# A nanobody against the helical face of an HPt domain

The target, an HPt domain-containing protein from Bacteroidota, poses a problem of mixed chemistry. Its helices display leucine, isoleucine and methionine side chains close beside acidic and basic ones. A binder has to cover the nonpolar surface while leaving the neighbouring charges either solvated or paired.

Target sequence: MDDKNNLIDLTYLNEISDGSNELIHDLIHLFFVQIPEYQAALNDLHDKKDWFNLGRMAHKAKAAILMVGMQELAQELKKLEENAKEEKNIHEYKEIIVKFVRDSNAAIKELQEIKNKL

Starting nanobody: QVQLQESGGGLVQAGGSLRLSCAASGSPSSVNLMGWYRQAPGKEREFVAAINSYRTTPYRDSVKGRFTISRDNAKNTVYLQMNSLKPEDTAVYYCAALAQSDDGFALYWGQGTQVTVSS

Backbone model:
Amino acid sequence: MDDKNNLIDLTYLNEISDGSNELIHDLIHLFFVQIPEYQAALNDLHDKKDWFNLGRMAHKAKAAILMVGMQELAQELKKLEENAKEEKNIHEYKEIIVKFVRDSNAAIKELQEIKNKL
Amino acid sequence: QVQLQESGGGLVQAGGSLRLSCAASGSPSSVNLMGWYRQAPGKEREFVAAINSYRTTPYRDSVKGRFTISRDNAKNTVYLQMNSLKPEDTAVYYCAALAQSDDGFALYWGQGTQVTVSS
């Protein structure tokens, strides 16, 4: 059994929390609340073809993903943000959103395991 | 682009109270979390209390029940009510904000306000 679900890098969260388990619990909870909202918003804005606001939402999703150290997904969201601002490569947007939903759901599962060990 | 200004520090006798304020300016609408850290001379900075946009308020164990964090969204201001102060609470108290930026999250810091608790 390998550790394919090691998506999370806690370096930034540990820096912010400064050794406080209560604060790191709160930051993880914030991620749990925000990610479903971002998932729904990204899909809704894509369905509505609201490319400008899709880019702005991708920016917010990128920030949350960086907080938990998911650099590859953050780069995909950066592409979405930048391309949506200029309405470039529209056919690629859905693929990035699908990847975000899949990987952020996996991140939630991994973060739940981390939180349980604290 | 968040600027933080602390106020309310000072000298107080043990058992006394102080209320710290931190006013946020710039683009605070993207702030996910505001809070307080403190640093005593010769010690590492330590977390004290925070309040997030969903109004959850984590506290350092040693201040629970004595300190209360609150937020006035209309003023973009966070308060730390510090009751039953002890000499070990003596430190520079820094306001901090975790806010979204163009390149991810950024942790913004105020310049600090001194709290001194005398015996």

All structures and binding outcomes here are predictions from modelled interfaces, not measurements. Residues are numbered sequentially along each chain, without an antibody numbering scheme.

At the start, the binder's CDR2 loop follows the target from Glu22 to Glu37, while CDR3 meets target Tyr12, Ile16, Ala63 and Met67. Each step edits the current lead, initially the starting nanobody, and is compared with it.

## Step 1: A50R + L98G + A106K

Binder Leu98 rests against target Ile16 and Met67, while Ala50 and Ala106 graze target Leu23 and Tyr12, respectively. The variant ranks worse and is dropped. It cannot be placed reliably on the target, but glycine plausibly leaves a cavity where leucine covers nonpolar surface.

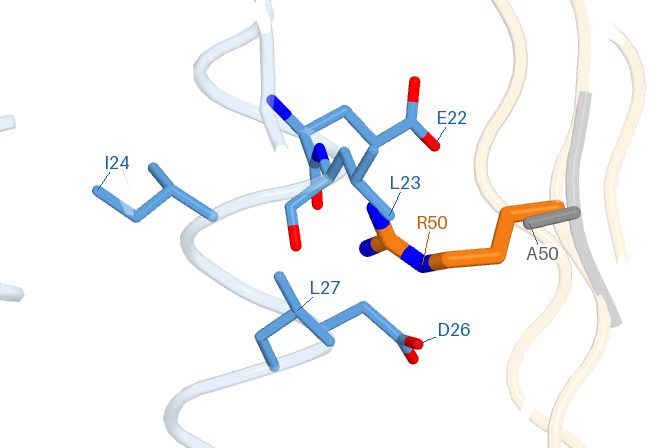
A50R overlaid on the lead's pose near target Leu23, Asp26 and Leu27, with the old side chain gray, the new orange and the target blue. These views use one predicted model apiece and draw its polar contacts as dashes; the text follows the consensus of the predictions, so the two can differ.

## Step 2: T56V + Y59H + L107S

Binder Thr56 lies against target Asp26, the Tyr59 backbone hydrogen-bonds to target Glu22, and Leu107 brushes target Tyr12. The modelled interaction gets weaker, so the lead stands. The new geometry is uncertain, although valine may suit the neighbouring carboxylate less well than threonine does.

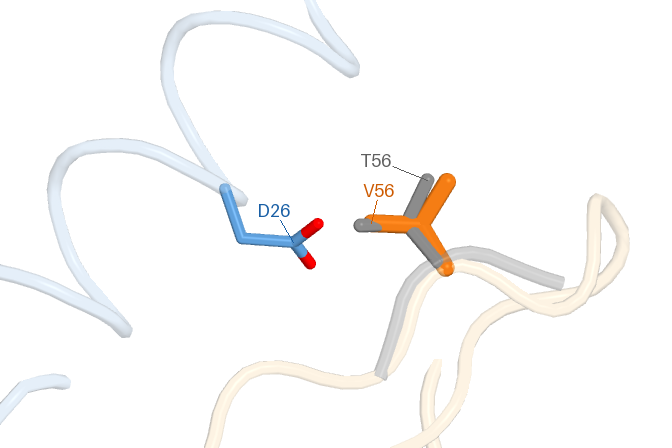
T56V overlaid on the lead's pose beside target Asp26.

## Step 3: N52R + S53R + Y54Q

In CDR2, Asn52 hydrogen-bonds to target Asp26 and Ser53 skims target Leu30. Binder Tyr54 covers target Leu30, Val33 and Gln34 and hydrogen-bonds to Glu37. The edits are predicted to destabilize the complex and are discarded. No dependable pose emerges; adjacent arginines may be hard to accommodate on this partly nonpolar helix.

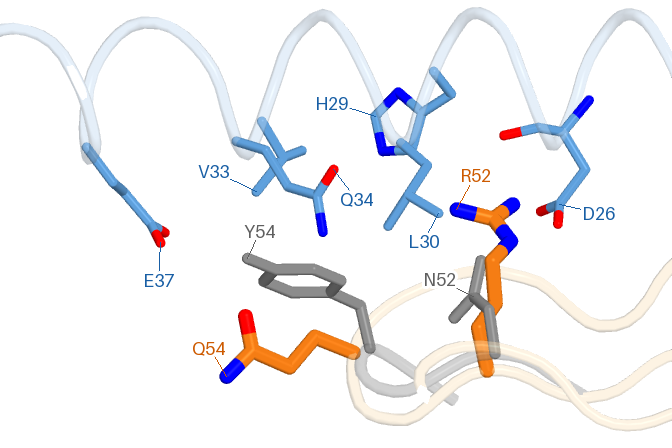
N52R and Y54Q overlaid on the lead's pose near target Asp26, Leu30 and Glu37.

## Step 4: L98Y + Q100Y + F105Y

In CDR3, Leu98 contacts target Ile16 and Met67, Gln100 meets target Ala63, and Phe105 spans target Tyr12, Ala63 and Met67. This combination ranks worse and is set aside. Its contacts are unresolved, but three tyrosines could crowd the patch or bury unpaired hydroxyls.

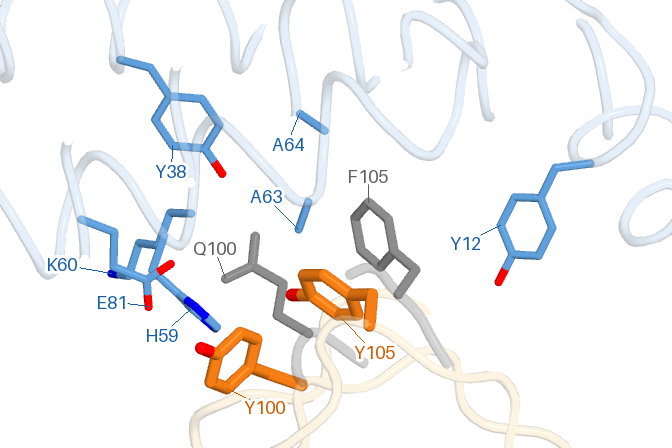
Q100Y and F105Y overlaid on the lead's pose near target Tyr12, His59 and Ala63.

## Step 5: Y54I + P58S + Q100A

Binder Tyr54 lies along the target from Leu30 to Glu37, Pro58 sits against target Glu22, Leu23 and Asp26, and Gln100 touches target Ala63. The modelled interaction weakens, leaving the lead unchanged. Without a trustworthy pose, one can only infer that trimming three contacting residues sacrifices too much packing.

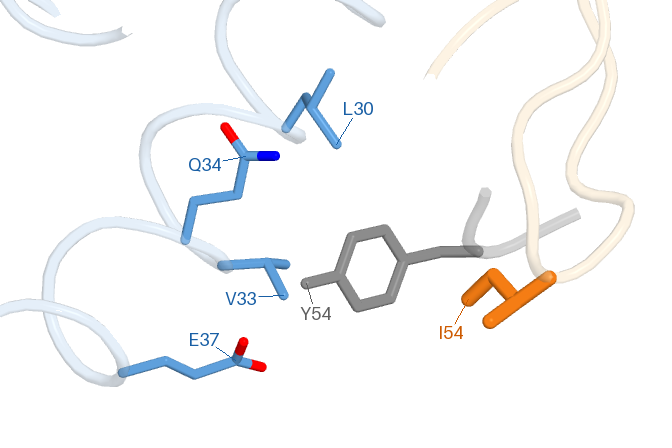
Y54I overlaid on the lead's pose near target Leu30, Val33, Gln34 and Glu37.

## Step 6: N32S + T56N + P58H

Binder Asn32 just reaches target Leu30 and Gln34. Thr56 and Pro58 share target Asp26, with the proline also covering Glu22 and Leu23. The variant ranks worse and is not kept. Its placement is uncertain, though histidine may fit poorly in the space of the compact proline ring.

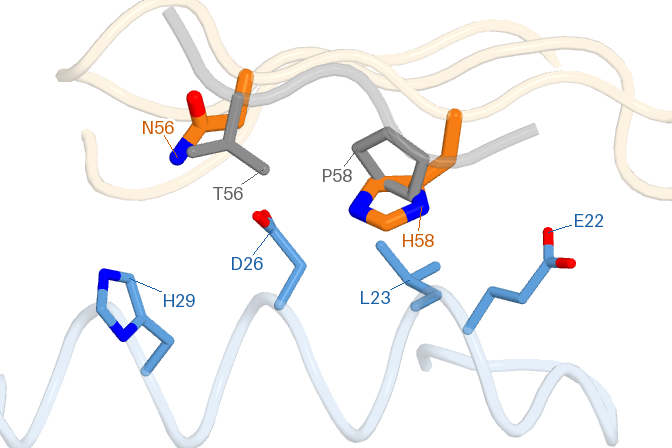
P58H and T56N near target Glu22, Leu23, Asp26 and His29.

## Step 7: S29D + N52L + Y54I

Binder Ser29, in CDR1, has no steady partner. Asn52 hydrogen-bonds to target Asp26, and Tyr54 reaches across target Leu30, Val33 and Gln34 to Glu37. The variant ranks far better and becomes the current lead.

Asp29 forms a salt bridge with target Arg56. Leu52 settles against target Asp26, Leu27 and Leu30, and Ile54 against target His29, Leu30 and Val33. Elsewhere, binder Asn32 gains packing with target Leu30 and a hydrogen bond to Gln34, and the binder's Phe47 backbone bonds to target Asp18. Enclosing Leu30 with aliphatic side chains probably repays the lost hydrogen bonds, but no edit can be credited alone.

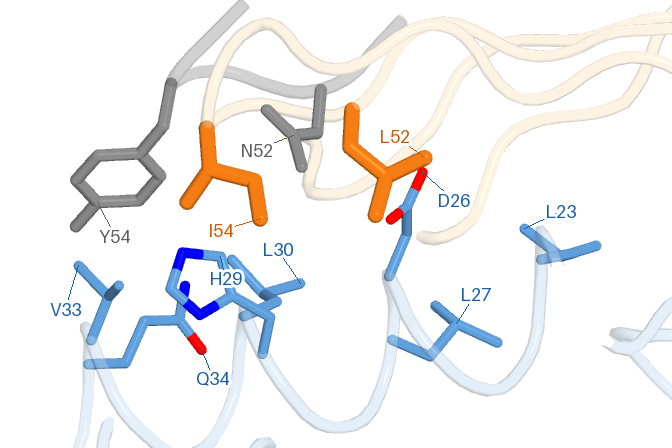
Y54I and N52L near target Asp26, Leu27, His29, Leu30 and Val33.

## Step 8: D102G

Binder Asp102, in CDR3, makes no lasting contact with the target. With glycine there, the modelled interaction gets stronger, and the edit is carried forward. Gly102 only grazes target His59, which gains a hydrogen bond with binder Asp29. The benefit is probably indirect, arising from a freer loop backbone or the removal of a charge.

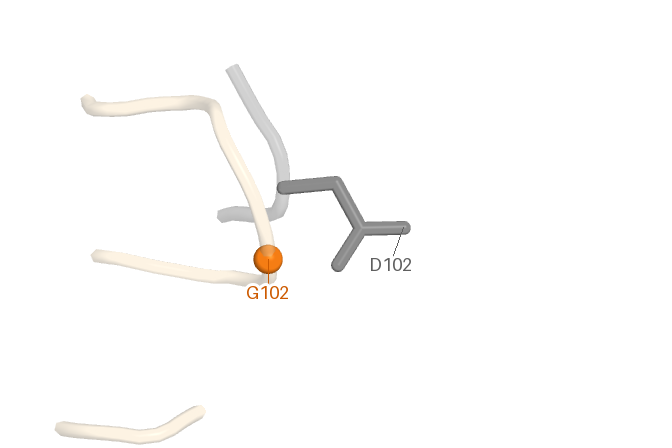
D102G, with no target residue close enough to be drawn.

## Step 9: S30V + Q100L + D103N

Binder Ser30 and Asp103 lack steady contacts. Gln100 now lies against target His59 and Ala63, hydrogen-bonding to the histidine's side chain and backbone. The edits are predicted to stabilize the complex, and all three enter the current lead.

Val30 leans on target Lys60, Leu100 retains the packing without the hydrogen bonds, and Asn103 stays free. A like-charge approach between binder Asp61 and target Glu22 also disappears. Added nonpolar contact may explain the gain, since even lysine offers a hydrocarbon stem.

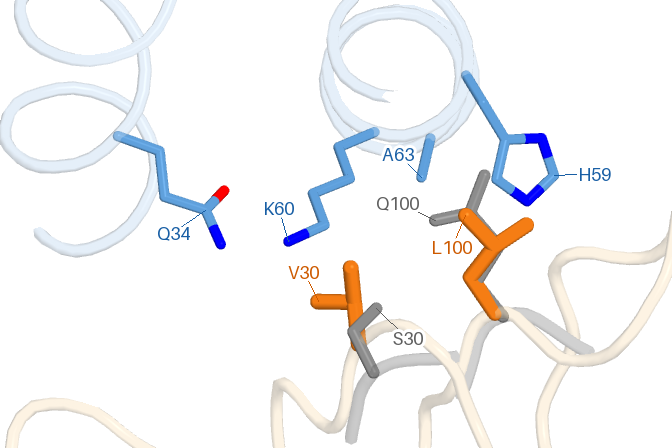
Q100L and S30V near target His59, Lys60 and Ala63.

## Step 10: V30L + L52K + Y59K

Binder Val30 touches target Lys60, Leu52 covers target Asp26, Leu27 and Leu30, and the Tyr59 backbone bonds to target Glu22. The variant ranks far worse and is dropped. No reliable pose is available, but burying Lys52 against two target leucines could be costly, even with Asp26 nearby.

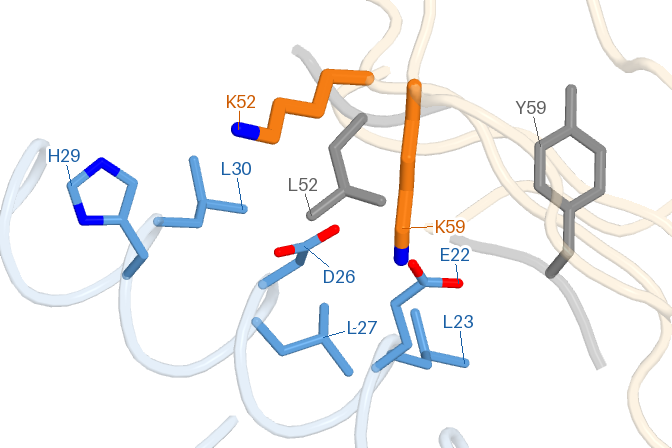
L52K and Y59K overlaid on the lead's pose near target Glu22, Asp26, Leu27 and Leu30.

## Step 11: N32L + S53A + F105L

Binder Asn32 engages target Leu30 and Gln34, Ser53 brushes that same leucine, and Phe105 lies among target Tyr12, Ala63, Leu66 and Met67. The ranking is essentially unchanged, and the lead stays.

Leu105 gives up target Ala63 but adds a backbone hydrogen bond to Tyr12, while Leu32 reaches target Leu30, Ala63 and Met67. These gains may be offset by lost hydrogen bonds to target Gln34 and Glu22.

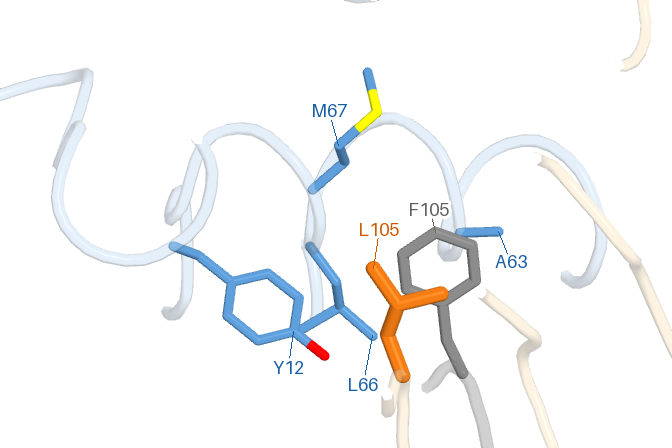
F105L among target Tyr12, Ala63, Leu66 and Met67.

## Step 12: L33V + L52G + G102A

Binder Leu33 lightly contacts target Leu23 and Leu27, Leu52 covers target Asp26, Leu27 and Leu30, and Gly102 has no steady partner. The modelled interaction gets much weaker, and the edits are discarded.

Val33 meets target Leu27, but Gly52 and Ala102 hold no contacts. Binder Ile54 slips from target His29 and Leu30 toward Asp26, and Asn32 loses its bond to target Gln34. This suggests that Leu52 both buries surface and positions its neighbours.

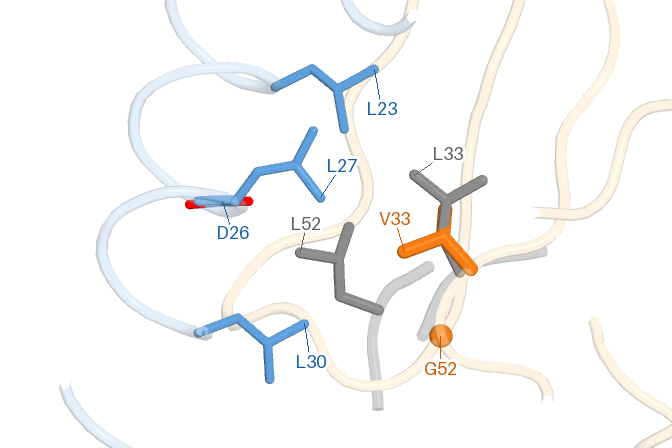
L52G and L33V near target Leu23, Asp26, Leu27 and Leu30.

## Step 13: V30E + N32T + Y59H

Binder Val30 rests on target Lys60, Asn32 engages target Leu30 and Gln34, and the Tyr59 backbone bonds to target Glu22. The variant ranks worse, so the lead is retained. Glu30 still touches the lysine but forms no salt bridge, while Thr32 and His59 make only glancing contacts. The lost hydrogen bonds to Gln34 and Glu22 are a likely cost.

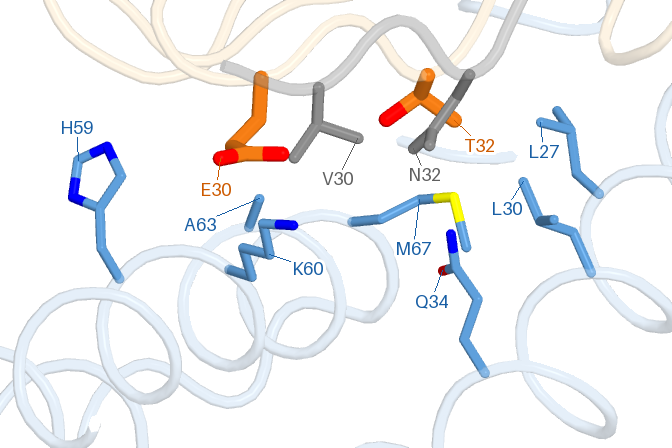
N32T and V30E near target Leu30, Gln34 and Lys60.

## Step 14: N32Q + P58T + F105L

Binder Asn32 bonds to target Gln34, Pro58 covers target Glu22, Leu23 and Asp26, and Phe105 occupies the patch around target Tyr12 and Met67. Predicted stability is about the same, and the edits are not adopted.

Gln32 keeps the Gln34 bond, Thr58 adds one to target Asp26, and the Leu105 backbone adds one to target Tyr12. Binder Thr56 and Tyr59 lose theirs, so the exchanges appear to cancel.

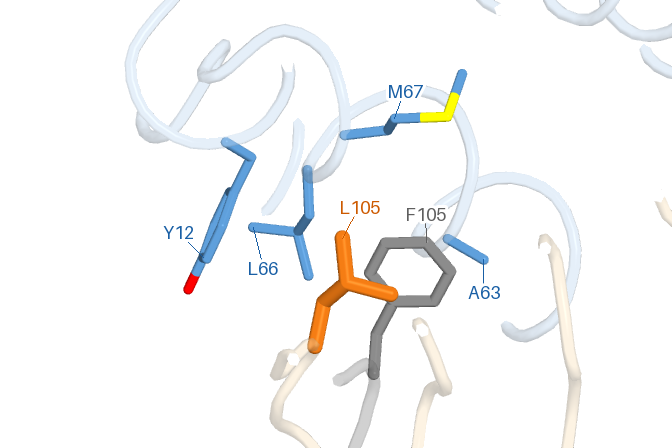
F105L beside target Tyr12, Ala63, Leu66 and Met67.

## Step 15: I54Q

Binder Ile54 nestles among target His29, Leu30 and Val33. This single edit is predicted to destabilize the complex, and isoleucine stays. Gln54 retains only the Leu30 contact, and binder Asn32 and Thr56 lose their hydrogen bonds to target Gln34 and Asp26. A branched hydrocarbon seems to fit this ridge better than a flexible amide.

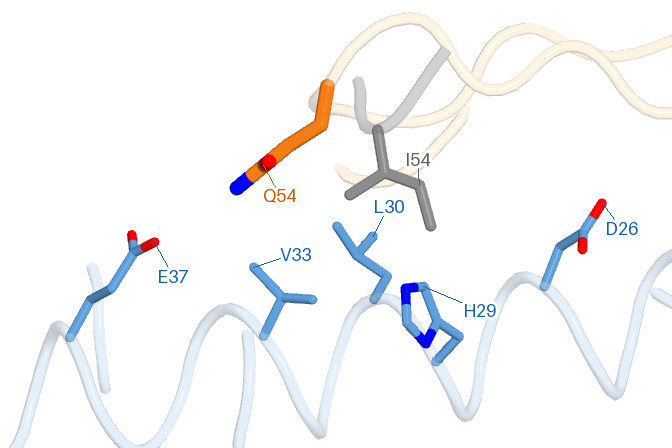
I54Q near target His29, Leu30 and Val33.

## Step 16: N32S + Y59D + L98T

Binder Asn32 and the Tyr59 backbone bond to target Gln34 and Glu22, respectively, while Leu98 now contacts target Tyr12 and Ile16. The variant ranks far worse and is set aside. Its pose is unresolved. Asp59 might repel target Glu22, and the smaller, polar Thr98 might leave nonpolar surface uncovered.

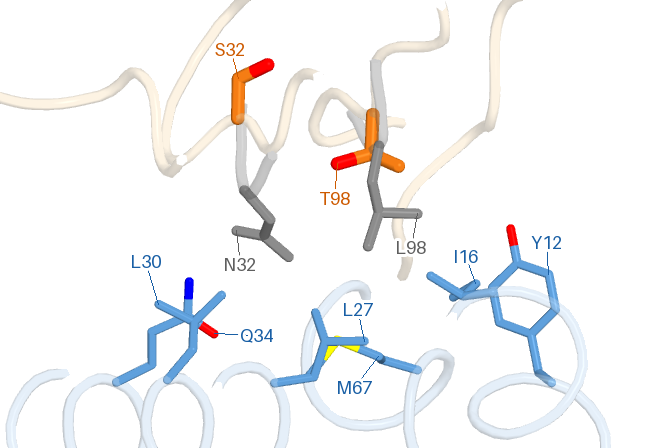
L98T and N32S overlaid on the lead's pose near target Tyr12, Ile16, Leu30 and Gln34.

## Step 17: N32I + T57L + F105L

Binder Asn32 meets target Leu30 and Gln34, Thr57 skims target Glu22 and Asp26, and Phe105 covers target Tyr12, Ala63, Leu66 and Met67. The modelled interaction becomes far weaker, and the lead stands.

The binder shifts, with Ile32 on target Ala63 and Leu57 on target Leu23 and Asp26. Binder Asp29 loses its bond to target His59, and Val30 leaves target Lys60. Leu105 makes the same contacts as in steps 11 and 14, so suspicion falls on the other edits.

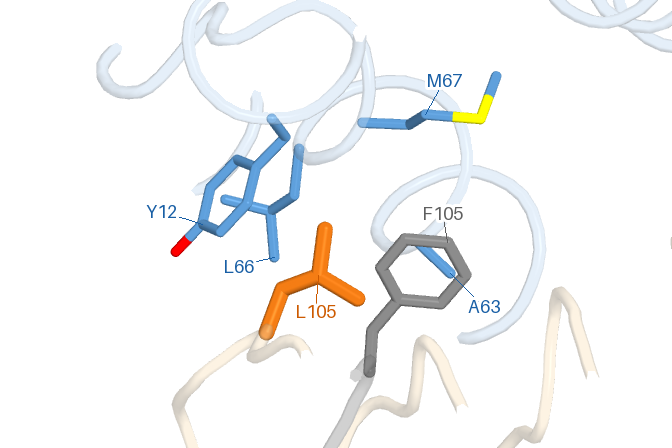
F105L with target Tyr12, Ala63, Leu66 and Met67.

## Step 18: N32F + F105I + L107W

Binder Asn32 bonds to target Gln34, Phe105 spans the patch between target Tyr12 and Ala63, and the Leu107 backbone bonds to that tyrosine. A large destabilization is predicted, and the variant is dropped.

Phe32 contacts target Ala63, Ala64 and Met67, Ile105 no longer reaches Ala63, and Trp107 meets target Ile16. Both hydrogen bonds are gone, and the added bulk apparently does not compensate.

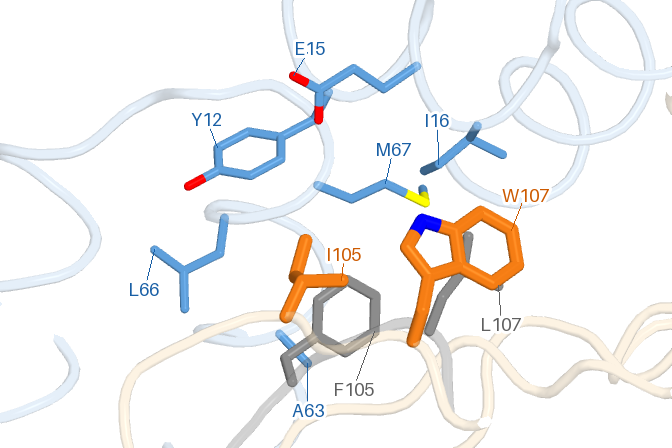
F105I and L107W near target Tyr12, Ile16, Leu66 and Met67.

## Step 19: N32Y + L52T + A106R

Binder Asn32 engages target Leu30 and Gln34, Leu52 covers target Asp26, Leu27 and Leu30, and Ala106 grazes target Tyr12. The variant ranks about level with the current lead, which is kept.

Tyr32 spreads across target Leu30, Gln34, Ala63, Ala64 and Met67, hydrogen-bonding to Gln34 and the Ala64 backbone. Thr52 and Arg106 make only marginal contacts. The tyrosine may make up for the packing lost with Leu52.

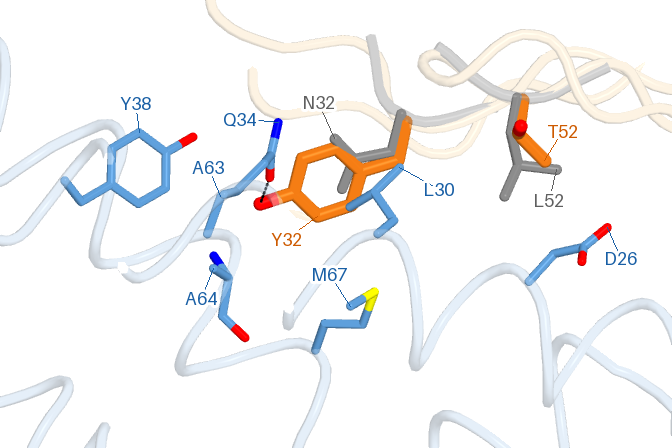
N32Y and L52T near target Asp26, Leu30, Gln34, Ala64 and Met67.

## What this target wants from a binder

The best design overall comes from step 9. It carries S29D + S30V + N52L + Y54I + Q100L + D102G + D103N and ranks far better than the start, with a confidently predicted interface.

Final sequence: QVQLQESGGGLVQAGGSLRLSCAASGSPDVVNLMGWYRQAPGKEREFVAAILSIRTTPYRDSVKGRFTISRDNAKNTVYLQMNSLKPEDTAVYYCAALALSGNGFALYWGQGTQVTVSS

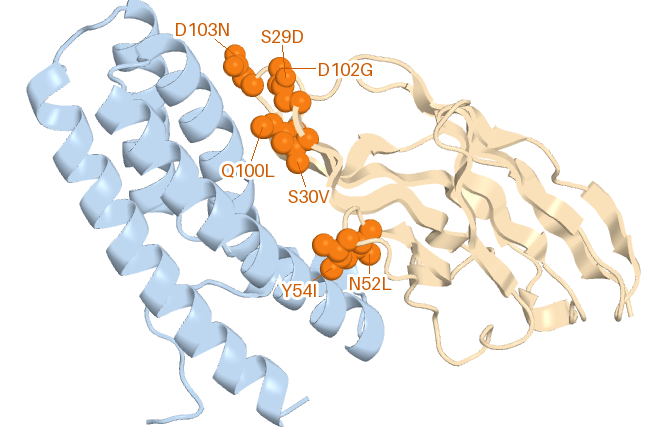
The final complex, with the target pale blue, the binder pale orange and the side chains that differ from the start as orange spheres.

The predictions favor aliphatic side chains at binder positions 52 and 54, around target Leu30. Isoleucine outranks glutamine at 54 in a direct comparison, whereas support for Leu52 comes from combined edits. In CDR3, Leu98, Leu100 and Phe105 cover the patch formed by target Tyr12, Ile16, Ala63, Leu66 and Met67. Leucine appears tolerable at 105 in some combinations, and glycine is preferred to aspartate at 102. Binder Val30, Phe47 and Pro58 extend the packing.

Around these patches, the favored design pairs polar groups: binder Asp29 with target His59, Asn32 with target Gln34, Thr56 with target Asp26, and Lys64 and the Tyr59 backbone with target Glu22. Binder Tyr37 adds a hydrogen bond to the target's Ile16 backbone.

The predictions disfavor combinations that put a positive charge or glycine at binder position 52, or that replace Leu98 with a small or polar residue. Extra hydrophobic bulk is no guarantee of improvement, and it seems to help only where it fits without disturbing the surrounding contacts.